Shaping a minibinder against glyoxalase

A phenylalanine on a loop of glyoxalase is the landmark of this binding site, with side chains from two of the binder's helices gathered around its ring. The binder is a 64-residue minibinder whose second helix lies across the target's strands, supported by the first and third. All structures and binding effects here are computed, so read them as plausible estimates rather than measurements.

Target sequence: MNRVTHFEIPSEHPEVSMKFFADVFGWKFEQFCEQQYWLAISGDESTPGINGAIMKPVERNQPVCNTINVQNLDETIQKIEKAGGKIVKPKFAIPSYGWLAFFMDTDGNCHGIVEEDKAAR

Starting design: DYRRASIYLLNLVYRNPNMTREEKWDFIREASIVIFAMLKDGSPEAIELSRELKRKISEALARQ

The two are predicted to dock like this:
Amino acid sequence: MNRVTHFEIPSEHPEVSMKFFADVFGWKFEQFCEQQYWLAISGDESTPGINGAIMKPVERNQPVCNTINVQNLDETIQKIEKAGGKIVKPKFAIPSYGWLAFFMDTDGNCHGIVEEDKAAR
Amino acid sequence: DYRRASIYLLNLVYRNPNMTREEKWDFIREASIVIFAMLKDGSPEAIELSRELKRKISEALARQ
Repeated sequence: MNRVTHFEIPSEHPEVSMKFFADVFGWKFEQFCEQQYWLAISGDESTPGINGAIMKPVERNQPVCNTINVQNLDETIQKIEKAGGKIVKPKFAIPSYGWLAFFMDTDGNCHGIVEEDKAAR
Repeated sequence: DYRRASIYLLNLVYRNPNMTREEKWDFIREASIVIFAMLKDGSPEAIELSRELKRKISEALARQ
């Protein structure tokens, strides 16, 4: 727990970026939707690592965005706020999957947090 | 059980045919997180659901 499990890499030239990561690291890509968003499979599930996405930016100065799996979302939210972070998308449920929220760290970078919970409603 | 999560995400995109640009990108990010959780689970059911979810979401967003 408390590890990054998803990443989003913005790229002004997604096809060039995908070729770069495929050529250098062997990543595989699968376009998810017409919104220029590609799922990035960074390796075999049996090896250490995480999967993520490459996307065309939709905001100026869009940074890499990571999502962190946590044991308890409510406790994590309280810790974030006490440490000077700000919740930018409040806690919400995806039924039978878990709870998500998004926060801004002290430098203004956006991150996701997720608590997996089969009982989420 | 990823089946209910998949149904929820599909209902969300089909019931919101006029999503703003920001709403679409938030939804896509949230969906991708769930899709990779299904793939990490690796059960035949979870893998099948991930494929159907990707396809149907792509189709729904293409119509907006």

The first candidate is R29L, on helix 2, where the binder's arginine forms a salt bridge with target E8 and rests against F102. Is it worth pursuing for binding?

Result: No, it is predicted to bind far worse than the starting design, which stays in place. No reliable bound position emerges. A likely reason is that leucine leaves the carboxylate of target E8 without a polar partner.

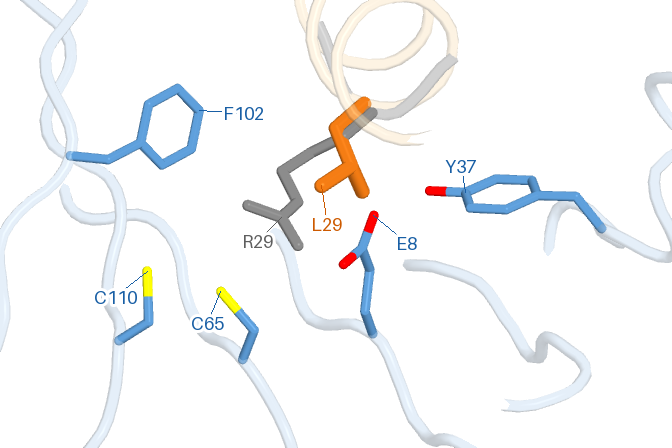
R29L overlaid on the earlier pose, with the old side chain gray, the new one orange, and target residues including E8 and F102 blue. Here and below, any dashes link polar atoms that lie close in one sampled model; the text follows the consensus of the predictions, so the two can differ.

W25R replaces a helix 2 tryptophan that lies against target Q35, Q36, Y37, M55 and V58. How does its affinity compare with that of the best design so far?

Result: Its predicted affinity falls short, and its placement on the target is uncertain. This partly hydrophobic patch probably suits a broad aromatic ring better than a flexible, charged chain.

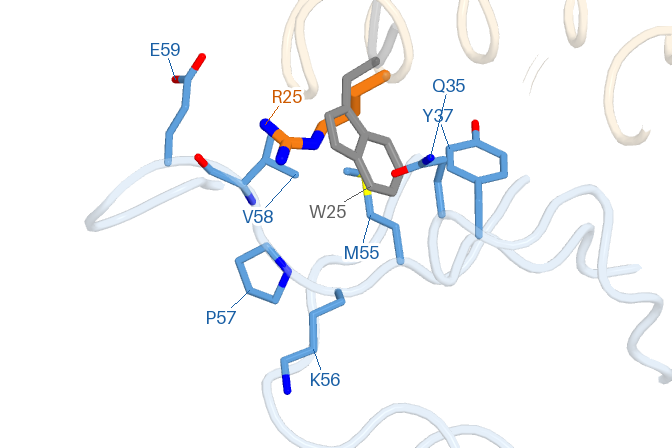
W25R overlaid on the earlier pose, near target Y37, M55 and V58.

K40R changes a lysine, farther along helix 2, that only grazes target E45. Should we expect it to keep, gain or lose binding?

Result: It is predicted to gain binding, and K40R is carried forward. The arginine lies against target T5, hydrogen bonds to its backbone and forms a salt bridge with E116. Its broad guanidinium group may link partners that lysine could not. Elsewhere, binder A5 and I33 meet target Y97 and binder L9 reaches I94, while binder R4 leaves S96.

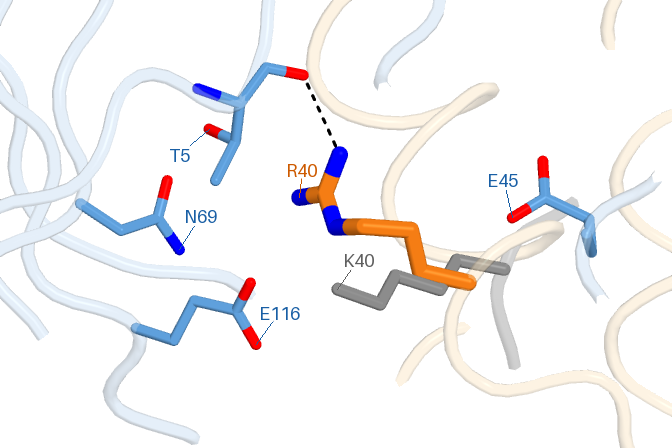
K40R with target T5, E45 and E116.

On helix 3, binder K54 lies along target E30, F32 and L39 and hydrogen bonds to the backbone of Q31. Is trimming it with K54A worthwhile?

Result: No, modelled binding is weaker. Alanine retains only the contact with target F32, and binder I33 loses Y97. Lysine seems useful both for its long hydrocarbon stem and for its polar tip.

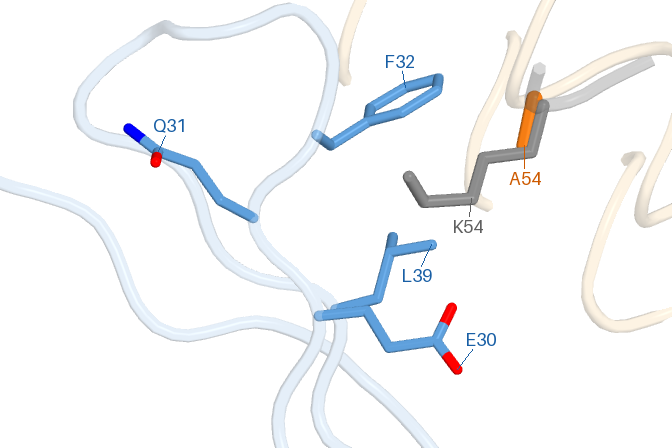
K54A with target E30, Q31, F32 and L39.

Y8D puts an acid on helix 1, in place of a tyrosine that leans on target I94 and P95. How does it measure up to the best design so far?

Result: It comes out ahead in predicted affinity, so Y8D joins K40R. Aspartate still touches target P95, and adds a hydrogen bond to S96 and a salt bridge with R121. These polar links plausibly suit the loops here better than a bulky ring does. Binder L12 also gains target P95 and binder I33 gains L100, although some contacts disappear, including the salt bridge from binder E30 to target K89.

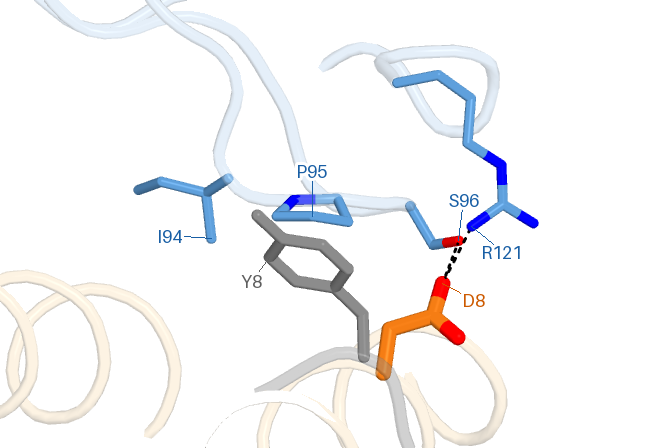
Y8D with target I94, P95, S96 and R121.

The next candidate is D1G/A5T/R29E. Binder D1 just brushes target K118, binder A5 sits against S96 and Y97, and binder R29 pairs with E8 beside F102. Is binding likely to hold, rise or fall?

Result: It is predicted to fall steeply, with no dependable bound arrangement. Repulsion between the new glutamate and target E8 is a reasonable suspect, but the three mutations cannot be judged separately.

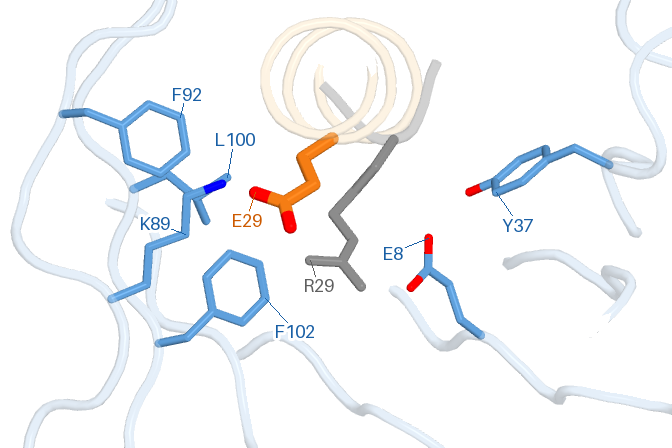
R29E overlaid on the earlier pose, near target E8, Y37 and F102.

Y2F removes the hydroxyl from a helix 1 tyrosine that rests on target Y97. Is this one worth taking further?

Result: No, it is predicted to bind far worse. The phenylalanine only skims Y97, binder R40 loses its hold on target T5, and binder K54 loses its hydrogen bond to Q31. Such scattered losses suggest that, in this sequence, a small change alters how the whole binder sits.

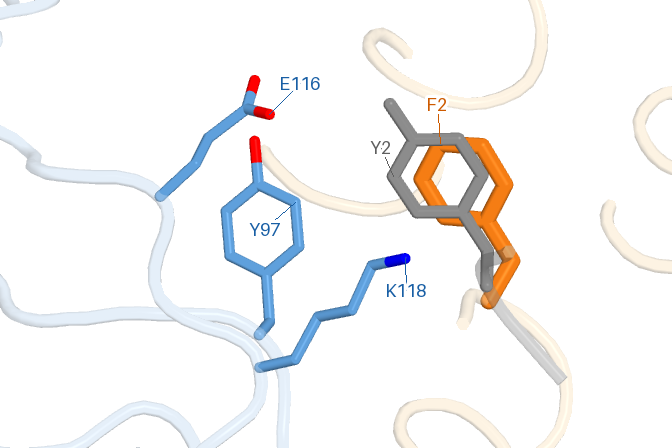
Y2F with target Y97, E116 and K118.

A37K lengthens a helix 2 alanine that also touches target Y97. Where does it stand against the best design so far?

Result: It trails in computed affinity. Lysine keeps the Y97 contact and makes a salt bridge with target E116, but binder S32 draws away from target Y37 and binder R40 fits less closely against T5. The extra bulk may cost more than the charge pair returns.

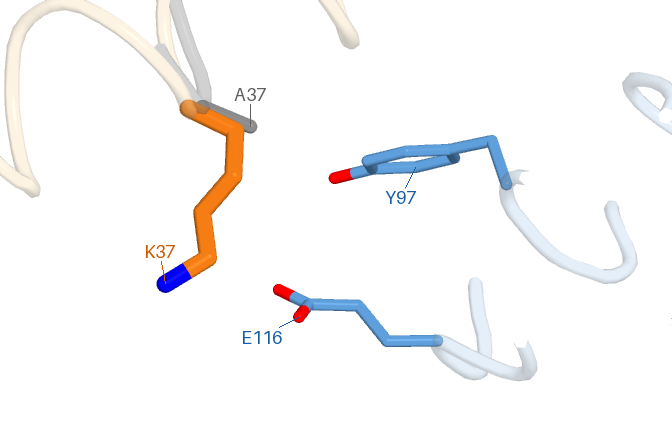
A37K with target Y97 and E116.

Binder V34, a turn away on the same helix, is another neighbor of target Y97. Would V34L keep, gain or lose binding?

Result: It is expected to lose binding. Leucine still touches Y97, but binder I33 no longer does. Perhaps the larger side chain crowds this spot in its present surroundings.

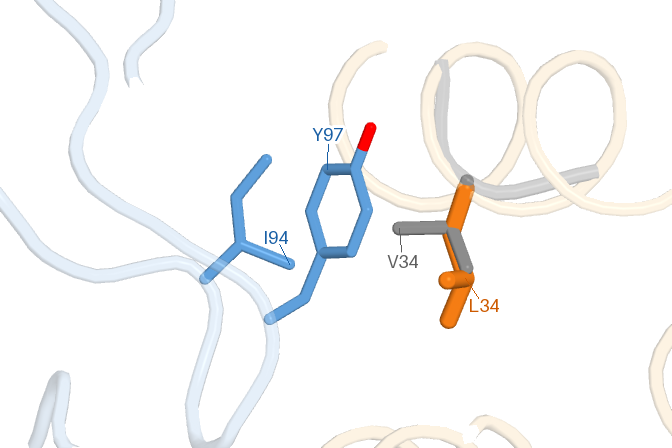
V34L with target I94 and Y97.

I57A shortens a helix 3 isoleucine that presses on target F32, the landmark phenylalanine. Is it a useful move for binding?

Result: No, predicted binding is much weaker, and the binder cannot be placed with confidence. Alanine probably leaves a gap in the hydrophobic cradle around the ring, and it may also loosen the binder's own helices.

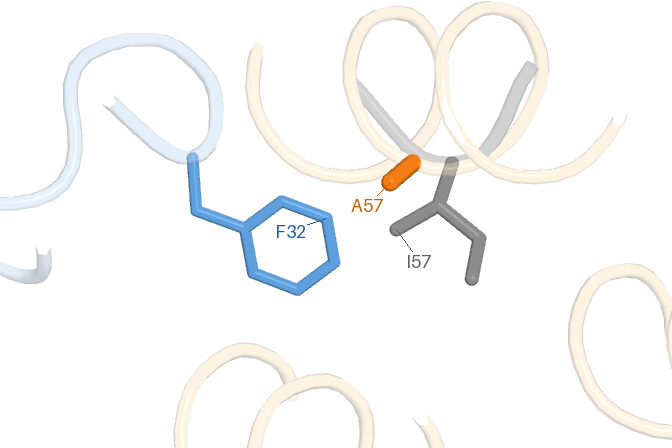
I57A overlaid on the earlier pose, beside target F32.

D8L replaces the binder aspartate that touches target P95, hydrogen bonds to S96 and pairs with R121. How does it compare with the best design so far?

Result: Its modelled affinity falls far short. Leucine keeps P95 but can make neither polar link, which supports the idea that those links matter here. Binder L12 also loses P95 and binder K54 loses its bond to Q31, while binder I28 gains target C33.

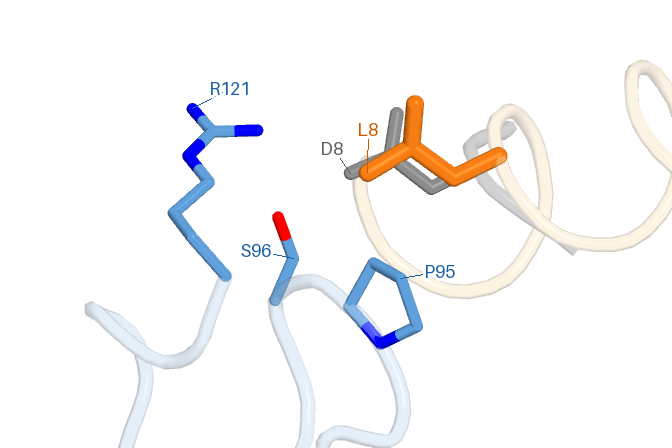
D8L with target P95, S96 and R121.

On helix 3, binder S58 nestles against target C33 and hydrogen bonds to its backbone. Should S58W preserve, strengthen or weaken binding?

Result: It is predicted to weaken it. Tryptophan spreads over target Q31, F32 and C33 but gives up serine's hydrogen bond. Binder K54 loses its bond to Q31 too, and binder R40 eases away from T5. The backbone of this loop appears to favor a small polar neighbor.

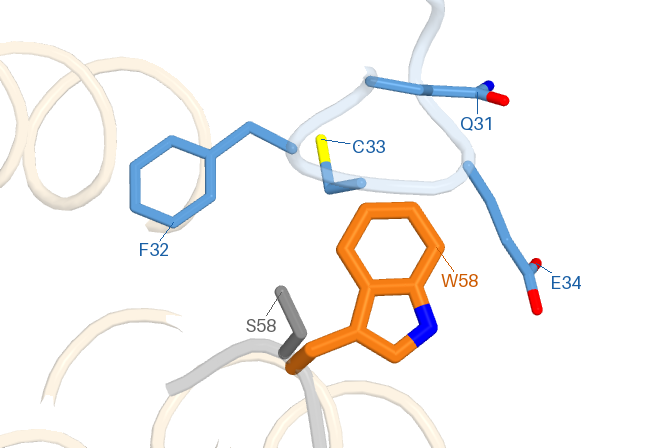
S58W with target Q31, F32 and C33.

D8Y/F36D/K54M alters every helix. Binder D8 engages target P95, S96 and R121, binder F36 sits among H6, L39, I41, N51 and G52, and binder K54 meets E30, Q31, F32 and L39. Is the combination worth pursuing?

Result: No, it is predicted to bind far worse, and no convincing complex forms. Burying an acid in the space that binder F36 filled is probably costly. However, this candidate also undoes Y8D and removes the lysine's charge, so no single mutation can take the blame.

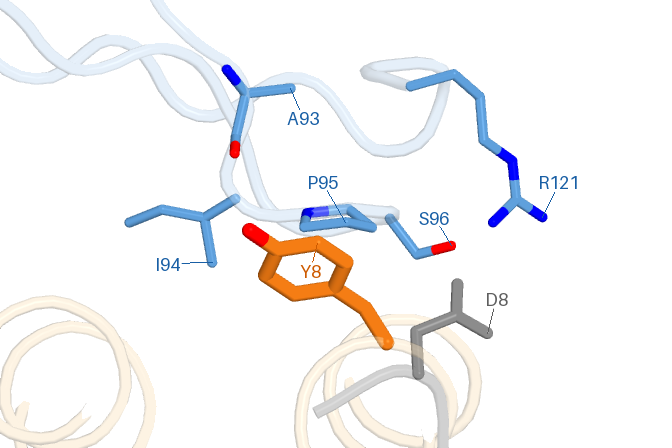
D8Y overlaid on the earlier pose, near target P95, S96 and R121.

Y2S swaps the helix 1 tyrosine lying on target Y97 for a serine. How does its affinity compare with that of the best design so far?

Result: It is predicted to be far lower. Serine makes no lasting contact with the target, binder F36 loses I41, and binder R40 loses T5. A hydroxyl on a short side chain apparently cannot stand in for the reach of a ring.

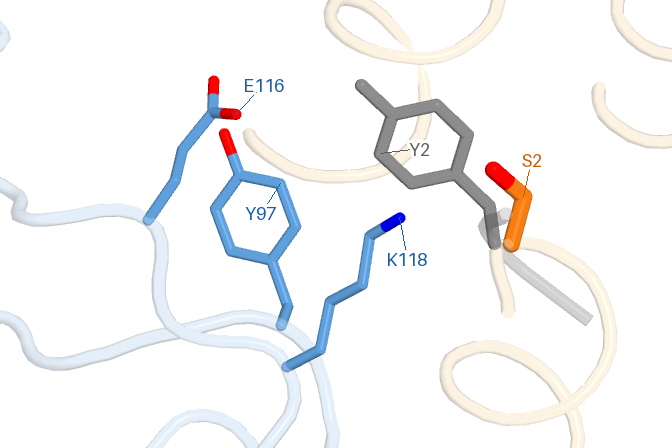
Y2S with target Y97, E116 and K118.

Y2F/E30A/V34L changes binder Y2 and V34, both against target Y97, along with binder E30, which lies on target F92 and I94. Is it expected to keep, gain or lose binding?

Result: It is expected to gain binding, and all three mutations are carried forward. Binder F2 and L34 both rest on Y97, and A30 touches I94. Binder E22 gains a salt bridge with target K89, and binder D26 meets K89 and F92. Meanwhile, binder A5 and I33 leave Y97, and R40 loses its hydrogen bond to T5.

Y2F and V34L each lower predicted binding alone, so their effects depend on context. Removing a glutamate from a hydrophobic patch may let helix 2 settle differently, but E30A is not tested by itself, and the gain belongs to the combination.

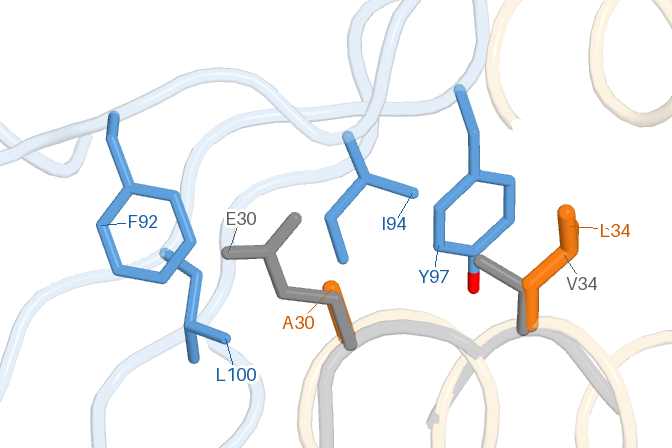
E30A and V34L with target F92, I94, Y97 and L100.

R29S shortens the binder arginine that still pairs with target E8 and lies against F102. Is it worth adopting?

Result: Not for binding, which is predicted to be about the same, so arginine stays. Serine hydrogen bonds to E8, suggesting that a polar partner can suffice here without a positive charge. Other shifts include a new hydrogen bond from binder R21 to the backbone of target V58 and the loss of binder E22's bridge to K89.

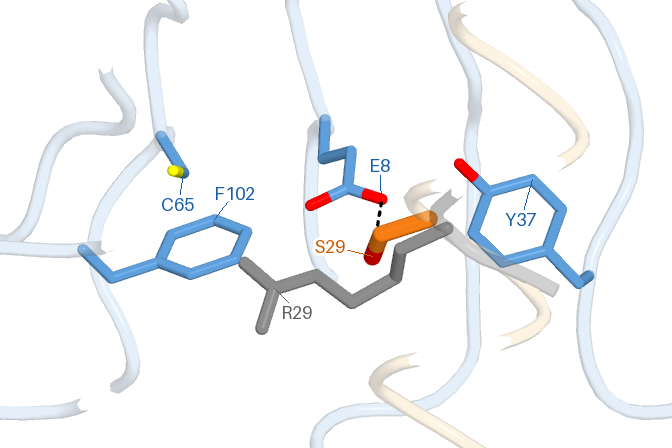
R29S with target E8, Y37 and F102.

R29K puts lysine in place of that same arginine beside target E8 and F102. How does it fare against the best design so far?

Result: It falls short in predicted affinity and is set aside. Lysine keeps the E8 salt bridge and the F102 contact and also reaches target H6. Binder A31 gains target F32, while binder I35 loses L39. These contacts do not readily explain the drop.

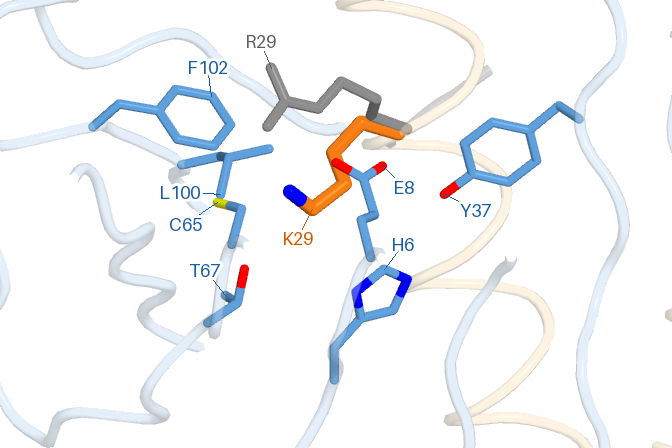
R29K with target H6, E8 and F102.

The best design overall is Y2F/Y8D/E30A/V34L/K40R. It is predicted to bind far better than the start, with a confidently modelled interface.

Final design: DFRRASIDLLNLVYRNPNMTREEKWDFIRAASILIFAMLRDGSPEAIELSRELKRKISEALARQ

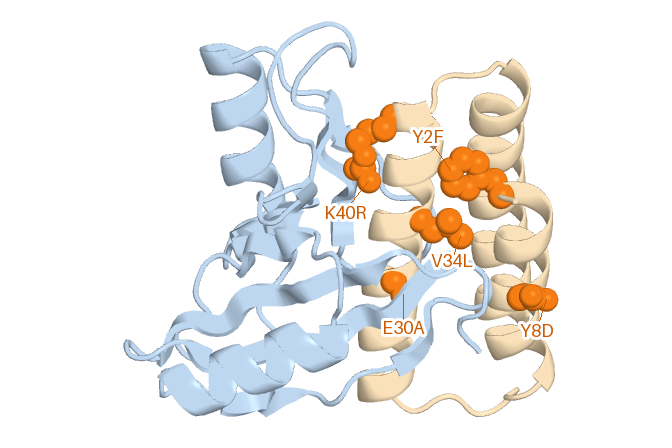
The final complex, with the target pale blue, the binder pale orange, and side chains that differ from the start as orange spheres.

So what does this target want? The predictions favor a largely hydrophobic core, with binder W25 against target Y37, M55 and V58, and binder F36 among H6, L39 and I41. Binder I28, I35 and I57 surround target F32, helped by the long lysine at 54. Near target Y97, they favor an aromatic ring at binder position 2 and a small residue at 37. Phenylalanine at 2 and leucine at 34 are favored only as a set with alanine at 30.

Around that core, the predictions favor well-matched polar groups: aspartate at binder position 8 for target S96 and R121, serine at 58 for the loop backbone, and arginine or serine at 29 for target E8. Arginine is preferred to lysine at 40, although its contacts do not persist in the final model.

They argue against leucine at binder positions 8 or 29, lysine at 29, charged replacements for the core aromatics, trimming 2, 54 or 57, and adding bulk at 37 or 58. A new salt bridge or a larger side chain is best judged by what happens to the rest of the interface.